Engineer: The starting design is a nanobody against the cyclin-dependent kinases regulatory subunit from Alveolata.

Target: MVHYPDEPVYSDKYEDDCFEYRHVLLTKLMTQEVKSLLQKRPKELLYESDWRNLGVQQSRGWQHYLLHKPEPHVLLFRRPLGTDPQTGKPPKHWKPPSDGRASVPVTAER

Starting nanobody: QVQLQESGGGLVQPGGSLRLSCAASGDISSILIVGWYRQSPGKQRELVATIIFFGGIKHVYSVKGRFTISRENAKNAWYLQMNSLKPEDTGVYYCHAETFSGAKSWGQGTQVTVSS

Here is the predicted structure of the unmutated complex.
């Protein structure tokens, strides 16, 4: 059984060799709103404007990259390792991973 | 709650190989990060490698190229393949898991001894 927090809970950041990651645990109401938003989308991913309008507050450059359906209250974010939190821009020398993970994040509507 | 059990440790000669296993039980779907740590005699426990469930792998520099962390989804198990073992690799190896909520679990450890 999923235990929804009363307010969004922001994880610490974690990383691999290519990305830094963060996830946000949503309230029950926020989770229901996400499900409603994603019903009409083929890729089932939120744009930056979507999660900011939902009430998620974090620096620039974060991309929602995966809907994990067994844990629908978990918003999973990543950005290139070394991204400037003020501008959202990755380092000039950043390269997508060679190990078969998603290469370039889809640019979200501003 | 996540429970972890390590296996595969033992005595091996320098240059040899071992494969450690970490079996998880309990709330498996909540696992986000699995890592291997080691503790040498007289030293603090140190990170060896991690794997993010939806992401990639990170190795510490001293084992890069020699050790490989991997996951077998069908068995809810994680592995540490250790090649080209050195006496400095001797220690107790622990499996560690962190969940989406930030909860952490340790296994009981498995001894690895690299000696001639």
């Amino acid at each position: 059984m999923v235990h929804y927090p009363d307010e969004p809970v922001y994880s610490d950041k974690y990383e691999d060799d290519c990305f830094e990651y963060r996830h946000v645990l949503l309230t029950k109401l926020m989770t229901q709103e996400v499900k409603s938003l994603l019903q009409k989308r083929p890729k089932e991913l939120l744009y930056e404007s979507d999660w900011r309008n939902l009430g998620v507050q974090q620096s620039r450059g974060w991309q929602h990259y995966l809907l994990h359906k067994p844990e629908p209250h978990v918003l999973l974010f990543r950005r290139p390792l070394g991204t400037d939190p003020q501008t959202g821009k990755p380092p000039k020398h950043w390269k997508p991973p060679s190990d078969g993970r998603a290469s370039v994040p889809v640019t979200a509507e501003r | 709650q996540v429970q972890l059990q390590e296996s595969g440790g033992g005595l091996v000669q320098p240059g040899g190989s071992l494969r450690l296993s970490c079996a998880a039980s309990g709330d498996i779907s909540s696992i986000l990060i699995v890592g291997w740590y080691r503790q040498s005699p007289g030293k603090q426990r140190e990170l060896v490698a991690t794997i993010i469930f939806f992401g990639g792998i990170k190795h510490v520099y001293s084992v890069k190229g020699r050790f490989t962390i991997s996951r077998e989804n069908a068995k809810n198990a994680w592995y540490l393949q250790m090649n080209s073992l050195k006496p400095e690799d001797t220690g107790v190896y622990y499996c560690h898991a962190e969940t989406f909520s930030g909860a952490k679990s340790w296994g009981q450890g498995t001894q690895v001894t690299v000696s001639s």

How does it sit?

Analyst: Every structure and binding outcome here is a prediction from a modeled complex, not a measurement. Numbering is sequential along each chain, with no antibody scheme.

In CDR1, L32 and I33 rest against target Y14. In CDR2, I52 covers target Y14, E15 and Y21, while F54 lies against target L66, H68 and L76. The G56 backbone hydrogen-bonds to target D16, and K58 forms a salt bridge with target E15. In CDR3, F100 makes a backbone hydrogen bond to target H23 and also touches target H68, V74 and L76.

Engineer: What does G56->I do?

Analyst: It is predicted to be strongly deleterious. The backbone bond to target D16 disappears, and the nanobody adopts another pose, where I56 just grazes target H68. A branched side chain probably cannot fit the space or backbone shape that glycine allows.

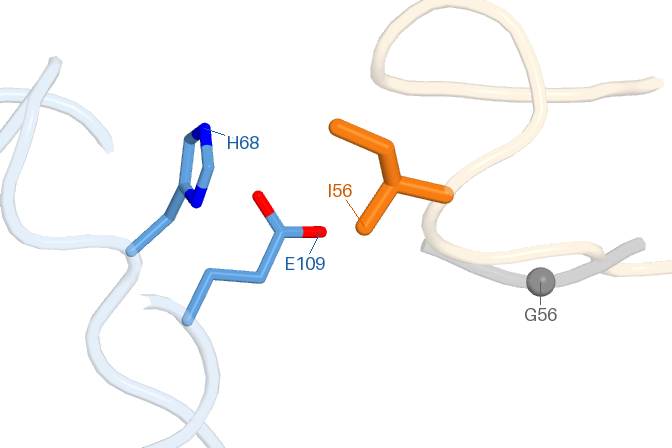
G56->I near target H68 and E109, with the earlier binder overlaid on the new pose; in close-ups, old side chains are gray, new ones orange and target residues blue. Here and below, any dashes link polar atoms that lie close in one sampled model; the discussion ignores those that don't recur across predictions.

Engineer: And I57->T?

Analyst: This variant is predicted to bind more tightly, and becomes the current lead. I57 only brushes target D16 and D17, whereas T57 makes a backbone-to-backbone hydrogen bond with D17. A smaller, polar residue may let CDR2 settle closer to this acidic loop.

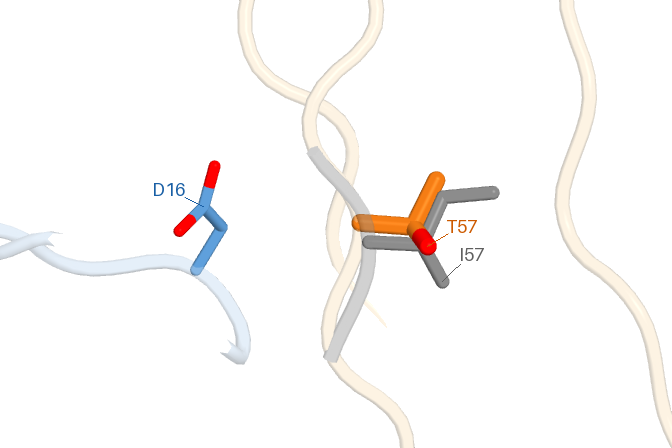
I57->T beside target D16.

Engineer: How about F53->M/F54->S?

Analyst: The pair is predicted to be neutral, so the lead stands. F53 has no lasting contact, while M53 reaches target H68. In the current lead F54 leans on target Y65, and serine keeps that contact. The methionine might offset the loss of the ring, but the effects cannot be separated.

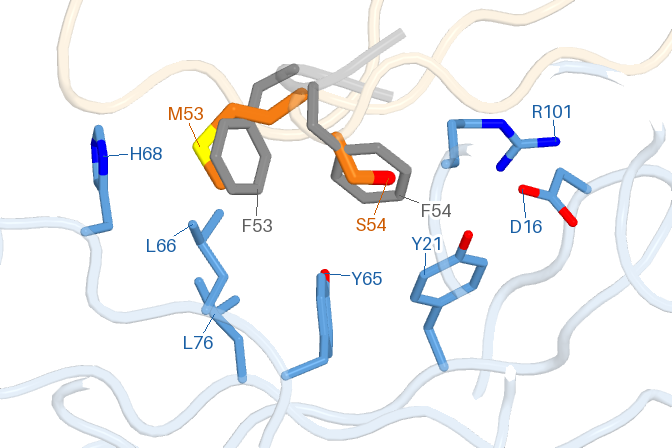
F53->M/F54->S among target residues including Y65, L66, H68 and L76.

Engineer: What about F53->N alone?

Analyst: Weaker binding is predicted. Neither residue holds onto the target, yet the pose changes. The contacts don't explain this, though a hydrophobic residue here may help shape CDR2.

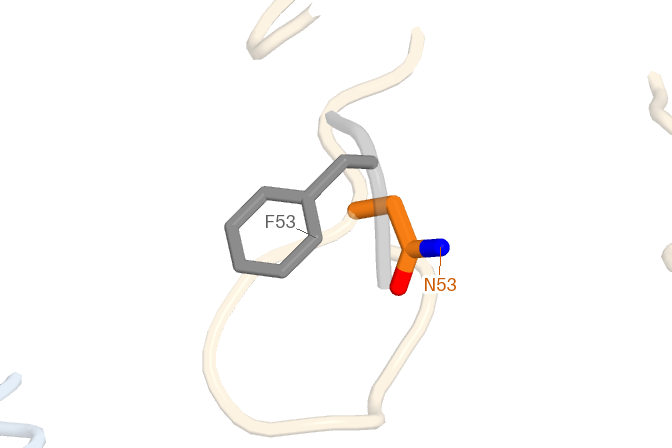
F53->N, with the earlier binder overlaid on the new pose and no target residue near enough to draw.

Engineer: How does I33->A/I52->M/F100->S fare?

Analyst: It is predicted to bind much more weakly. A33 scarcely reaches target Y14, which I33 rests against. M52 keeps Y14 and gains target H23, but gives up target E15, D16 and Y21. S100 trades phenylalanine's contacts for hydrogen bonds to target E71 and H73. The pose shifts and T57 loses target D17. A looser hold on the acidic loop is a plausible cause, though no single mutation can be blamed.

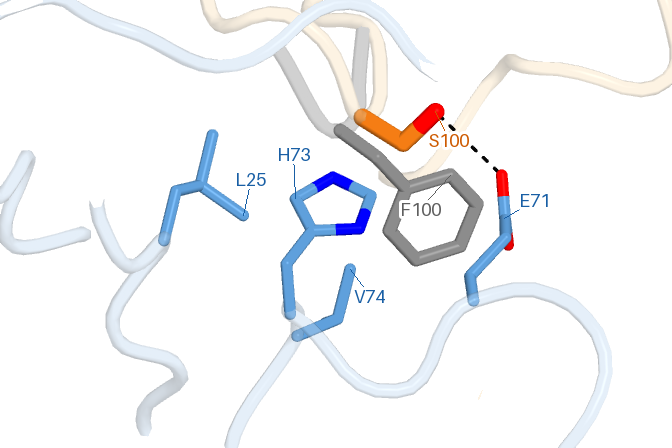
F100->S with target L25, E71, H73 and V74, the earlier binder overlaid on the new pose.

Engineer: And I52->M/F54->D/E98->L?

Analyst: That is predicted to be deleterious. M52 retains target Y14 and Y21 but again loses E15 and D16. D54 hardly meets target Y65, and position 98 stays out of contact. Both CDR2 changes thin the interface, so either could contribute.

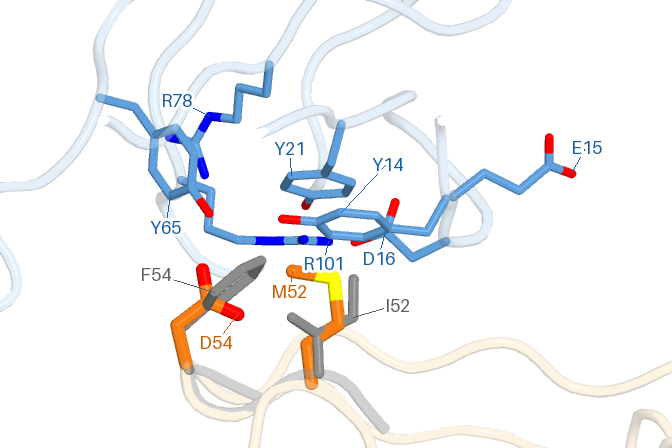
I52->M/F54->D with target residues including Y14, E15, D16, Y21 and Y65.

Engineer: What happens with S29->A in CDR1?

Analyst: The predicted effect is neutral, and the mutation is not kept. The S29 backbone hydrogen bond to target H68 gives way to glancing contact with target H68 and E71, so that bond appears dispensable.

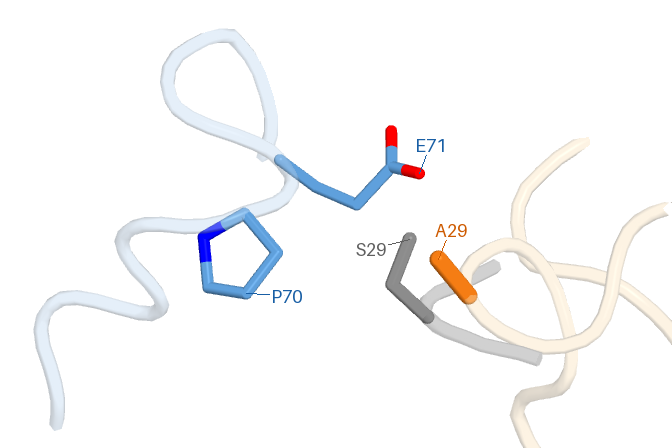
S29->A near target P70 and E71.

Engineer: What about I28->T/T99->L/F100->S?

Analyst: This combination is predicted to be beneficial, and all three mutations enter the current lead. Positions 28 and 99 make no persistent contact before or after. S100 gives up the ring's contacts with target H68 and L76, but keeps target V74 and the backbone bond to target H23, and hydrogen-bonds to target E71. Binder L32 moves from target Y14 to H23 and L76. A small hydroxyl plausibly suits the glutamate, but the same serine appears in an earlier unfavorable variant and cannot take sole credit.

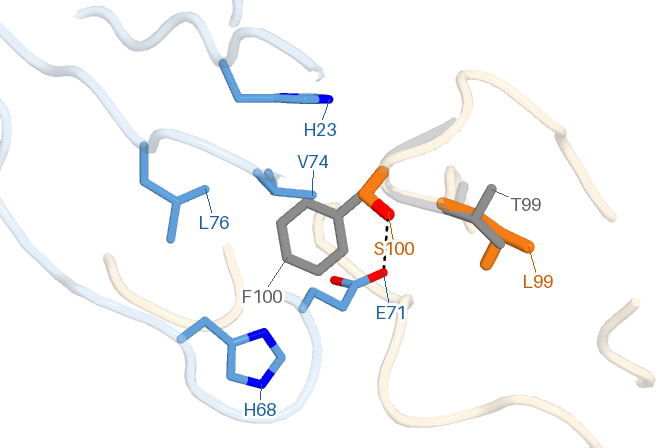
T99->L/F100->S with target H23, H68, E71, V74 and L76.

Engineer: How does L32->V/G55->E/T57->H do?

Analyst: Binding is predicted to be far weaker. The variant has no reliable placement, so its contacts are unknown. In the lead, L32 touches target H23 and L76, T57 bonds to target D17, and G55 skims target D16, Y21 and R101. Glutamate might crowd that spot or repel D16.

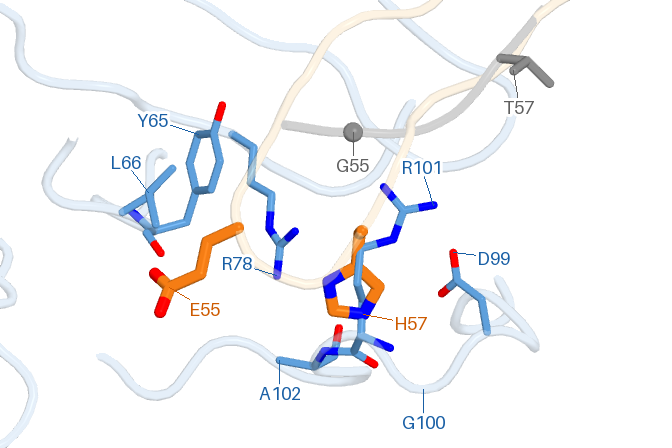
G55->E/T57->H overlaid on the lead's pose, with target residues including Y65, L66, R78 and R101.

Engineer: And I52->M/G102->A?

Analyst: The prediction is strongly deleterious. M52 once more lets go of target E15 and D16, while A102 lightly touches target V9 and L25, where glycine has no contact. The pose slides, adding backbone bonds from F54 to target Y65 and from S100 to target H73, but breaking the T57 bond to target D17. Isoleucine's branched shape may fit the acidic loop better than methionine does.

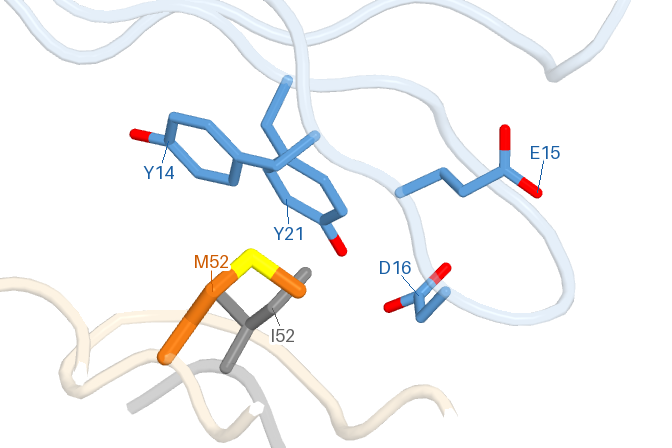
I52->M with target Y14, E15, D16 and Y21.

Engineer: What about E98->M/G102->A?

Analyst: Tighter binding is predicted, making this the current lead. Both positions gain contacts: M98 lies against target Y14 and A102 against target S11. The L99 backbone now bonds to target H23, and K104 forms a salt bridge with target D12, although L32 loses target L76 and S100 loses target V74. Replacing an acid with a flexible hydrophobe plausibly suits a tyrosine flanked by acidic residues, but neither mutation is isolated. With A102 accommodated here, M52 looks the likelier problem in the previous variant.

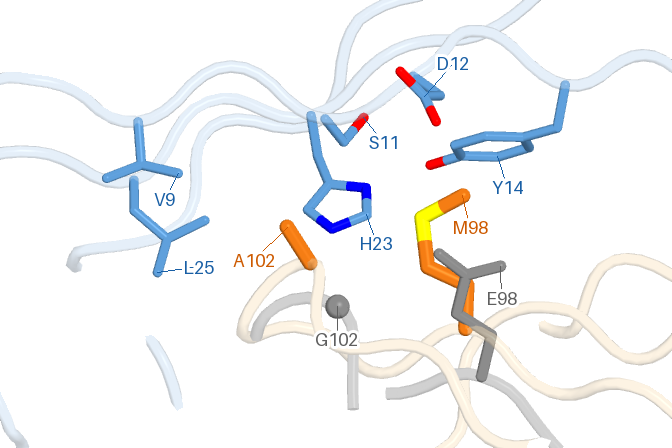
E98->M/G102->A with target V9, S11, D12, Y14, H23 and L25.

Engineer: How does L32->Q/I52->Y/A102->H compare?

Analyst: It is predicted to bind far more weakly. The nanobody docks differently: Q32 leaves target H23 for Y65 and L66, Y52 leaves the acidic loop for target H68, E71, V74 and L76, and H102 leaves target S11 for L45, Y65 and L66. Each makes a new hydrogen bond, but these apparently cannot replace the original fit.

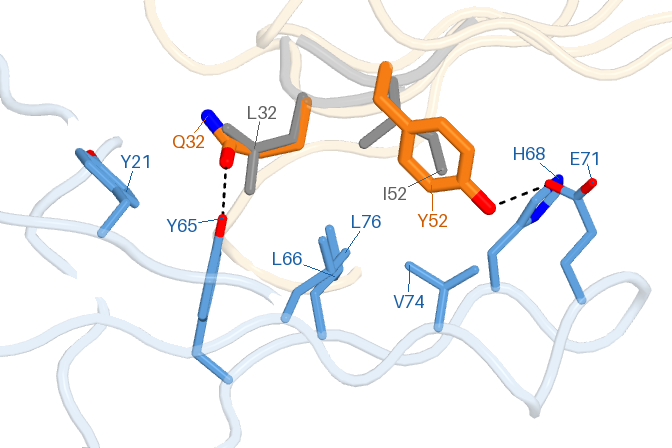
L32->Q/I52->Y with target residues including Y65, L66, H68 and E71, the earlier binder overlaid on the new pose.

Engineer: And L32->F/F54->L?

Analyst: This swap is predicted to be highly deleterious. F32 adds target H68 and V74 to its H23 contact. However, F54 spans target Y65, L66, H68 and L76 in the current lead, and leucine merely skims Y65 and L66. I52 and G56 also lose target D16. The new ring may displace CDR2, and fresh contacts from binder H59 and Y61 do not appear to compensate.

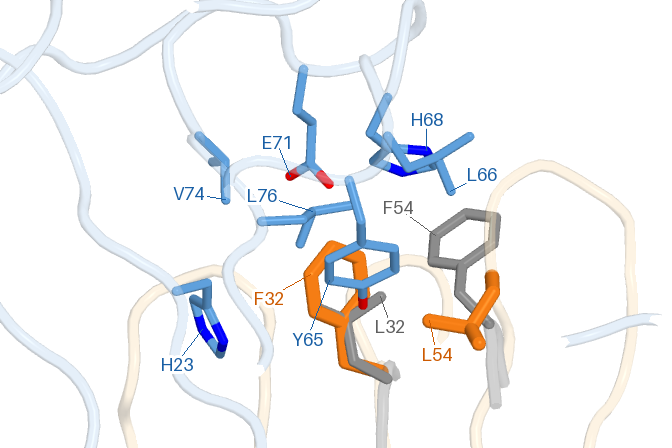
L32->F/F54->L with target residues including H23, Y65, L66, H68 and L76.

Engineer: What does T57->S/K58->G do?

Analyst: Much weaker binding is predicted. Both positions disengage, removing the backbone bond to target D17 and the salt bridge with target E15. F54 also slips off target H68 and L76. This suggests that gripping the acidic loop helps position the rest of CDR2.

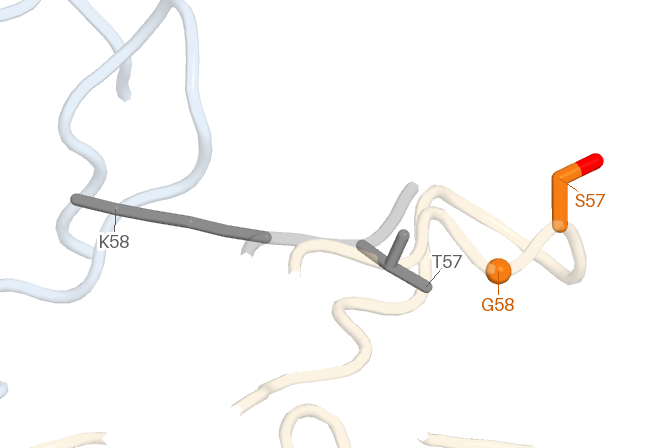
T57->S/K58->G, with the earlier binder overlaid on the new pose and no target residue near enough to draw.

Engineer: How about K58->Y/S100->Y/K104->Y?

Analyst: It is predicted to be severely deleterious. No trustworthy pose emerges. Tyrosine lacks the charge for the lysines' salt bridges with target E15 and D12, and is far bulkier than the serine bonded to target E71. Lost charge pairing is a reasonable explanation, though unproven.

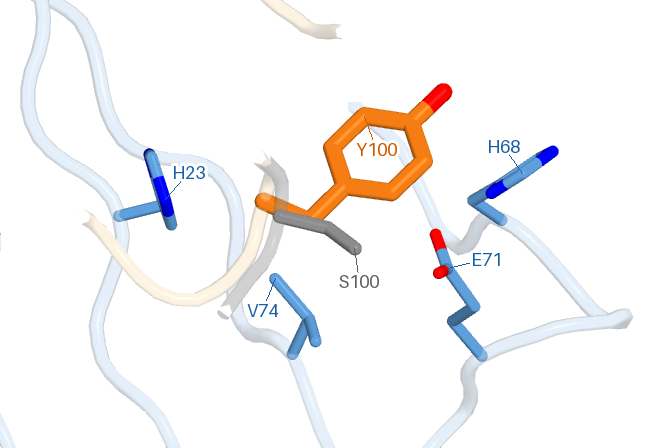
S100->Y overlaid on the lead's pose, with target H23, H68, E71 and V74.

Engineer: And S100->I alone?

Analyst: The variant is predicted to bind more weakly. I100 keeps the backbone bond to target H23 and touches target E71 and V74, but has no hydroxyl to bond with E71. Neighboring L99 also loses its bond to H23. Here a small polar side chain seems worth more than added hydrophobic contact.

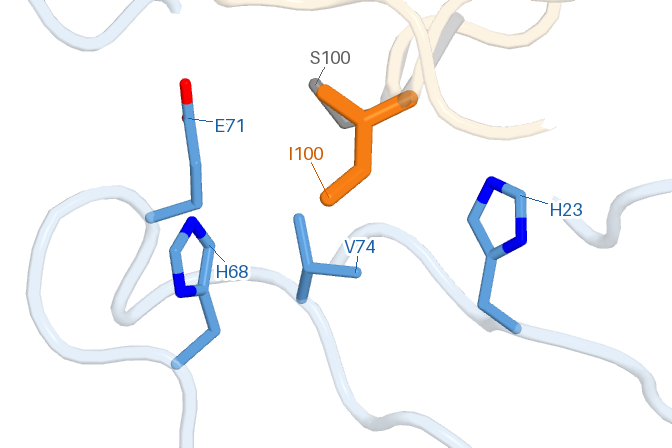
S100->I with target H23, H68, E71 and V74.

Engineer: What about S30->G/I33->E/I52->N?

Analyst: Predicted binding is far weaker. The complex cannot be modeled with confidence. In the lead, S30 only brushes target E71, but both isoleucines lie against target Y14. Making them polar probably strips that ring of its hydrophobic partners, and E33 adds negative charge near an acidic loop.

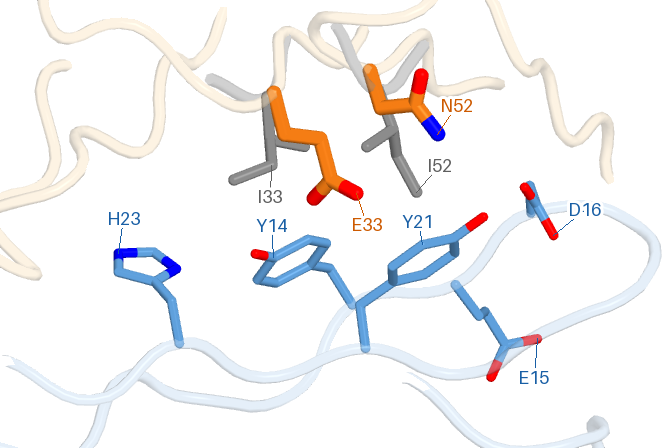
I33->E/I52->N overlaid on the lead's pose, with target Y14, E15, D16, Y21 and H23.

Engineer: How does S30->P/L99->V fare?

Analyst: The pair is predicted to be strongly deleterious. P30 loses serine's faint contact with target E71, V99 loses the backbone bond to target H23, and the pose shifts. Proline and the branched valine both restrict the backbone, so either might reshape its loop.

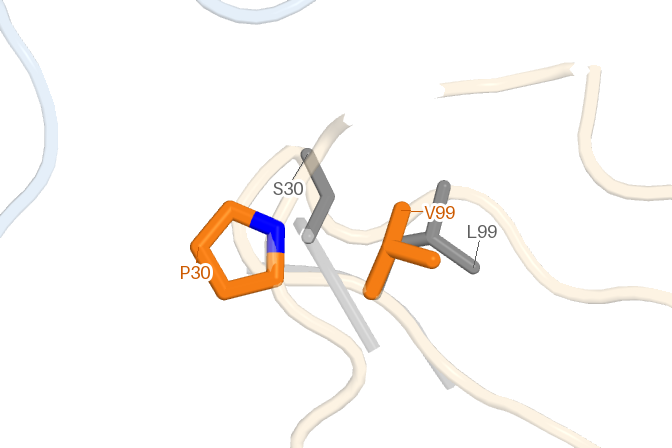
S30->P/L99->V, with the earlier binder overlaid on the new pose and no target residue near enough to draw.

Engineer: Which design comes out best overall?

Analyst: The one carrying I28->T/I57->T/E98->M/T99->L/F100->S/G102->A. It is predicted to bind much more tightly than the start, with a confidently modeled interface.

Final nanobody: QVQLQESGGGLVQPGGSLRLSCAASGDTSSILIVGWYRQSPGKQRELVATIIFFGGTKHVYSVKGRFTISRENAKNAWYLQMNSLKPEDTGVYYCHAMLSSAAKSWGQGTQVTVSS

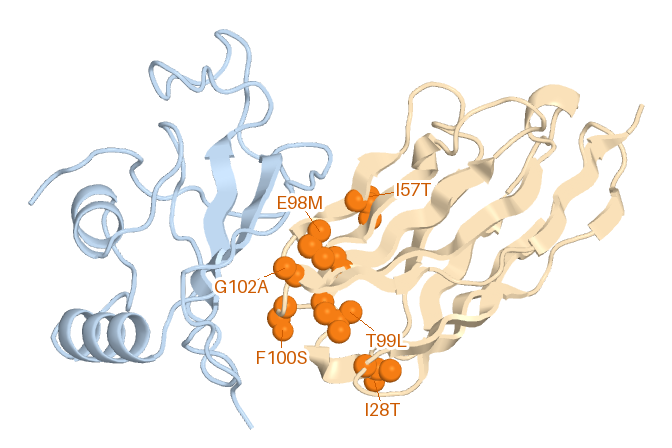
The whole final complex, with the target pale blue, the binder pale orange and side chains that differ from the start as orange spheres.

Engineer: What does this target want from a binder?

Analyst: The predictions favor a close grip on the target loop from S11 to D17. That means hydrophobic I33, I52 and M98 around target Y14, positive K58 and K104 opposite target E15 and D12, and small A102 against target S11. G56 and T57 supply backbone bonds to target D16 and D17.

On the adjoining surface, L32 and the backbones of L99 and S100 engage the strand at target H23, while the small, polar S100 bonds to target E71. F54 covers target Y65, L66, H68 and L76, although an earlier lead tolerates serine there alongside M53.

The predictions argue against bulk at binder position 56, asparagine at 53 and isoleucine in place of S100. Replacing L32, I33, I52 or K58 is unfavorable every time, though always in company with other mutations. New contacts tend not to help when they come at the expense of the hold on the acidic loop.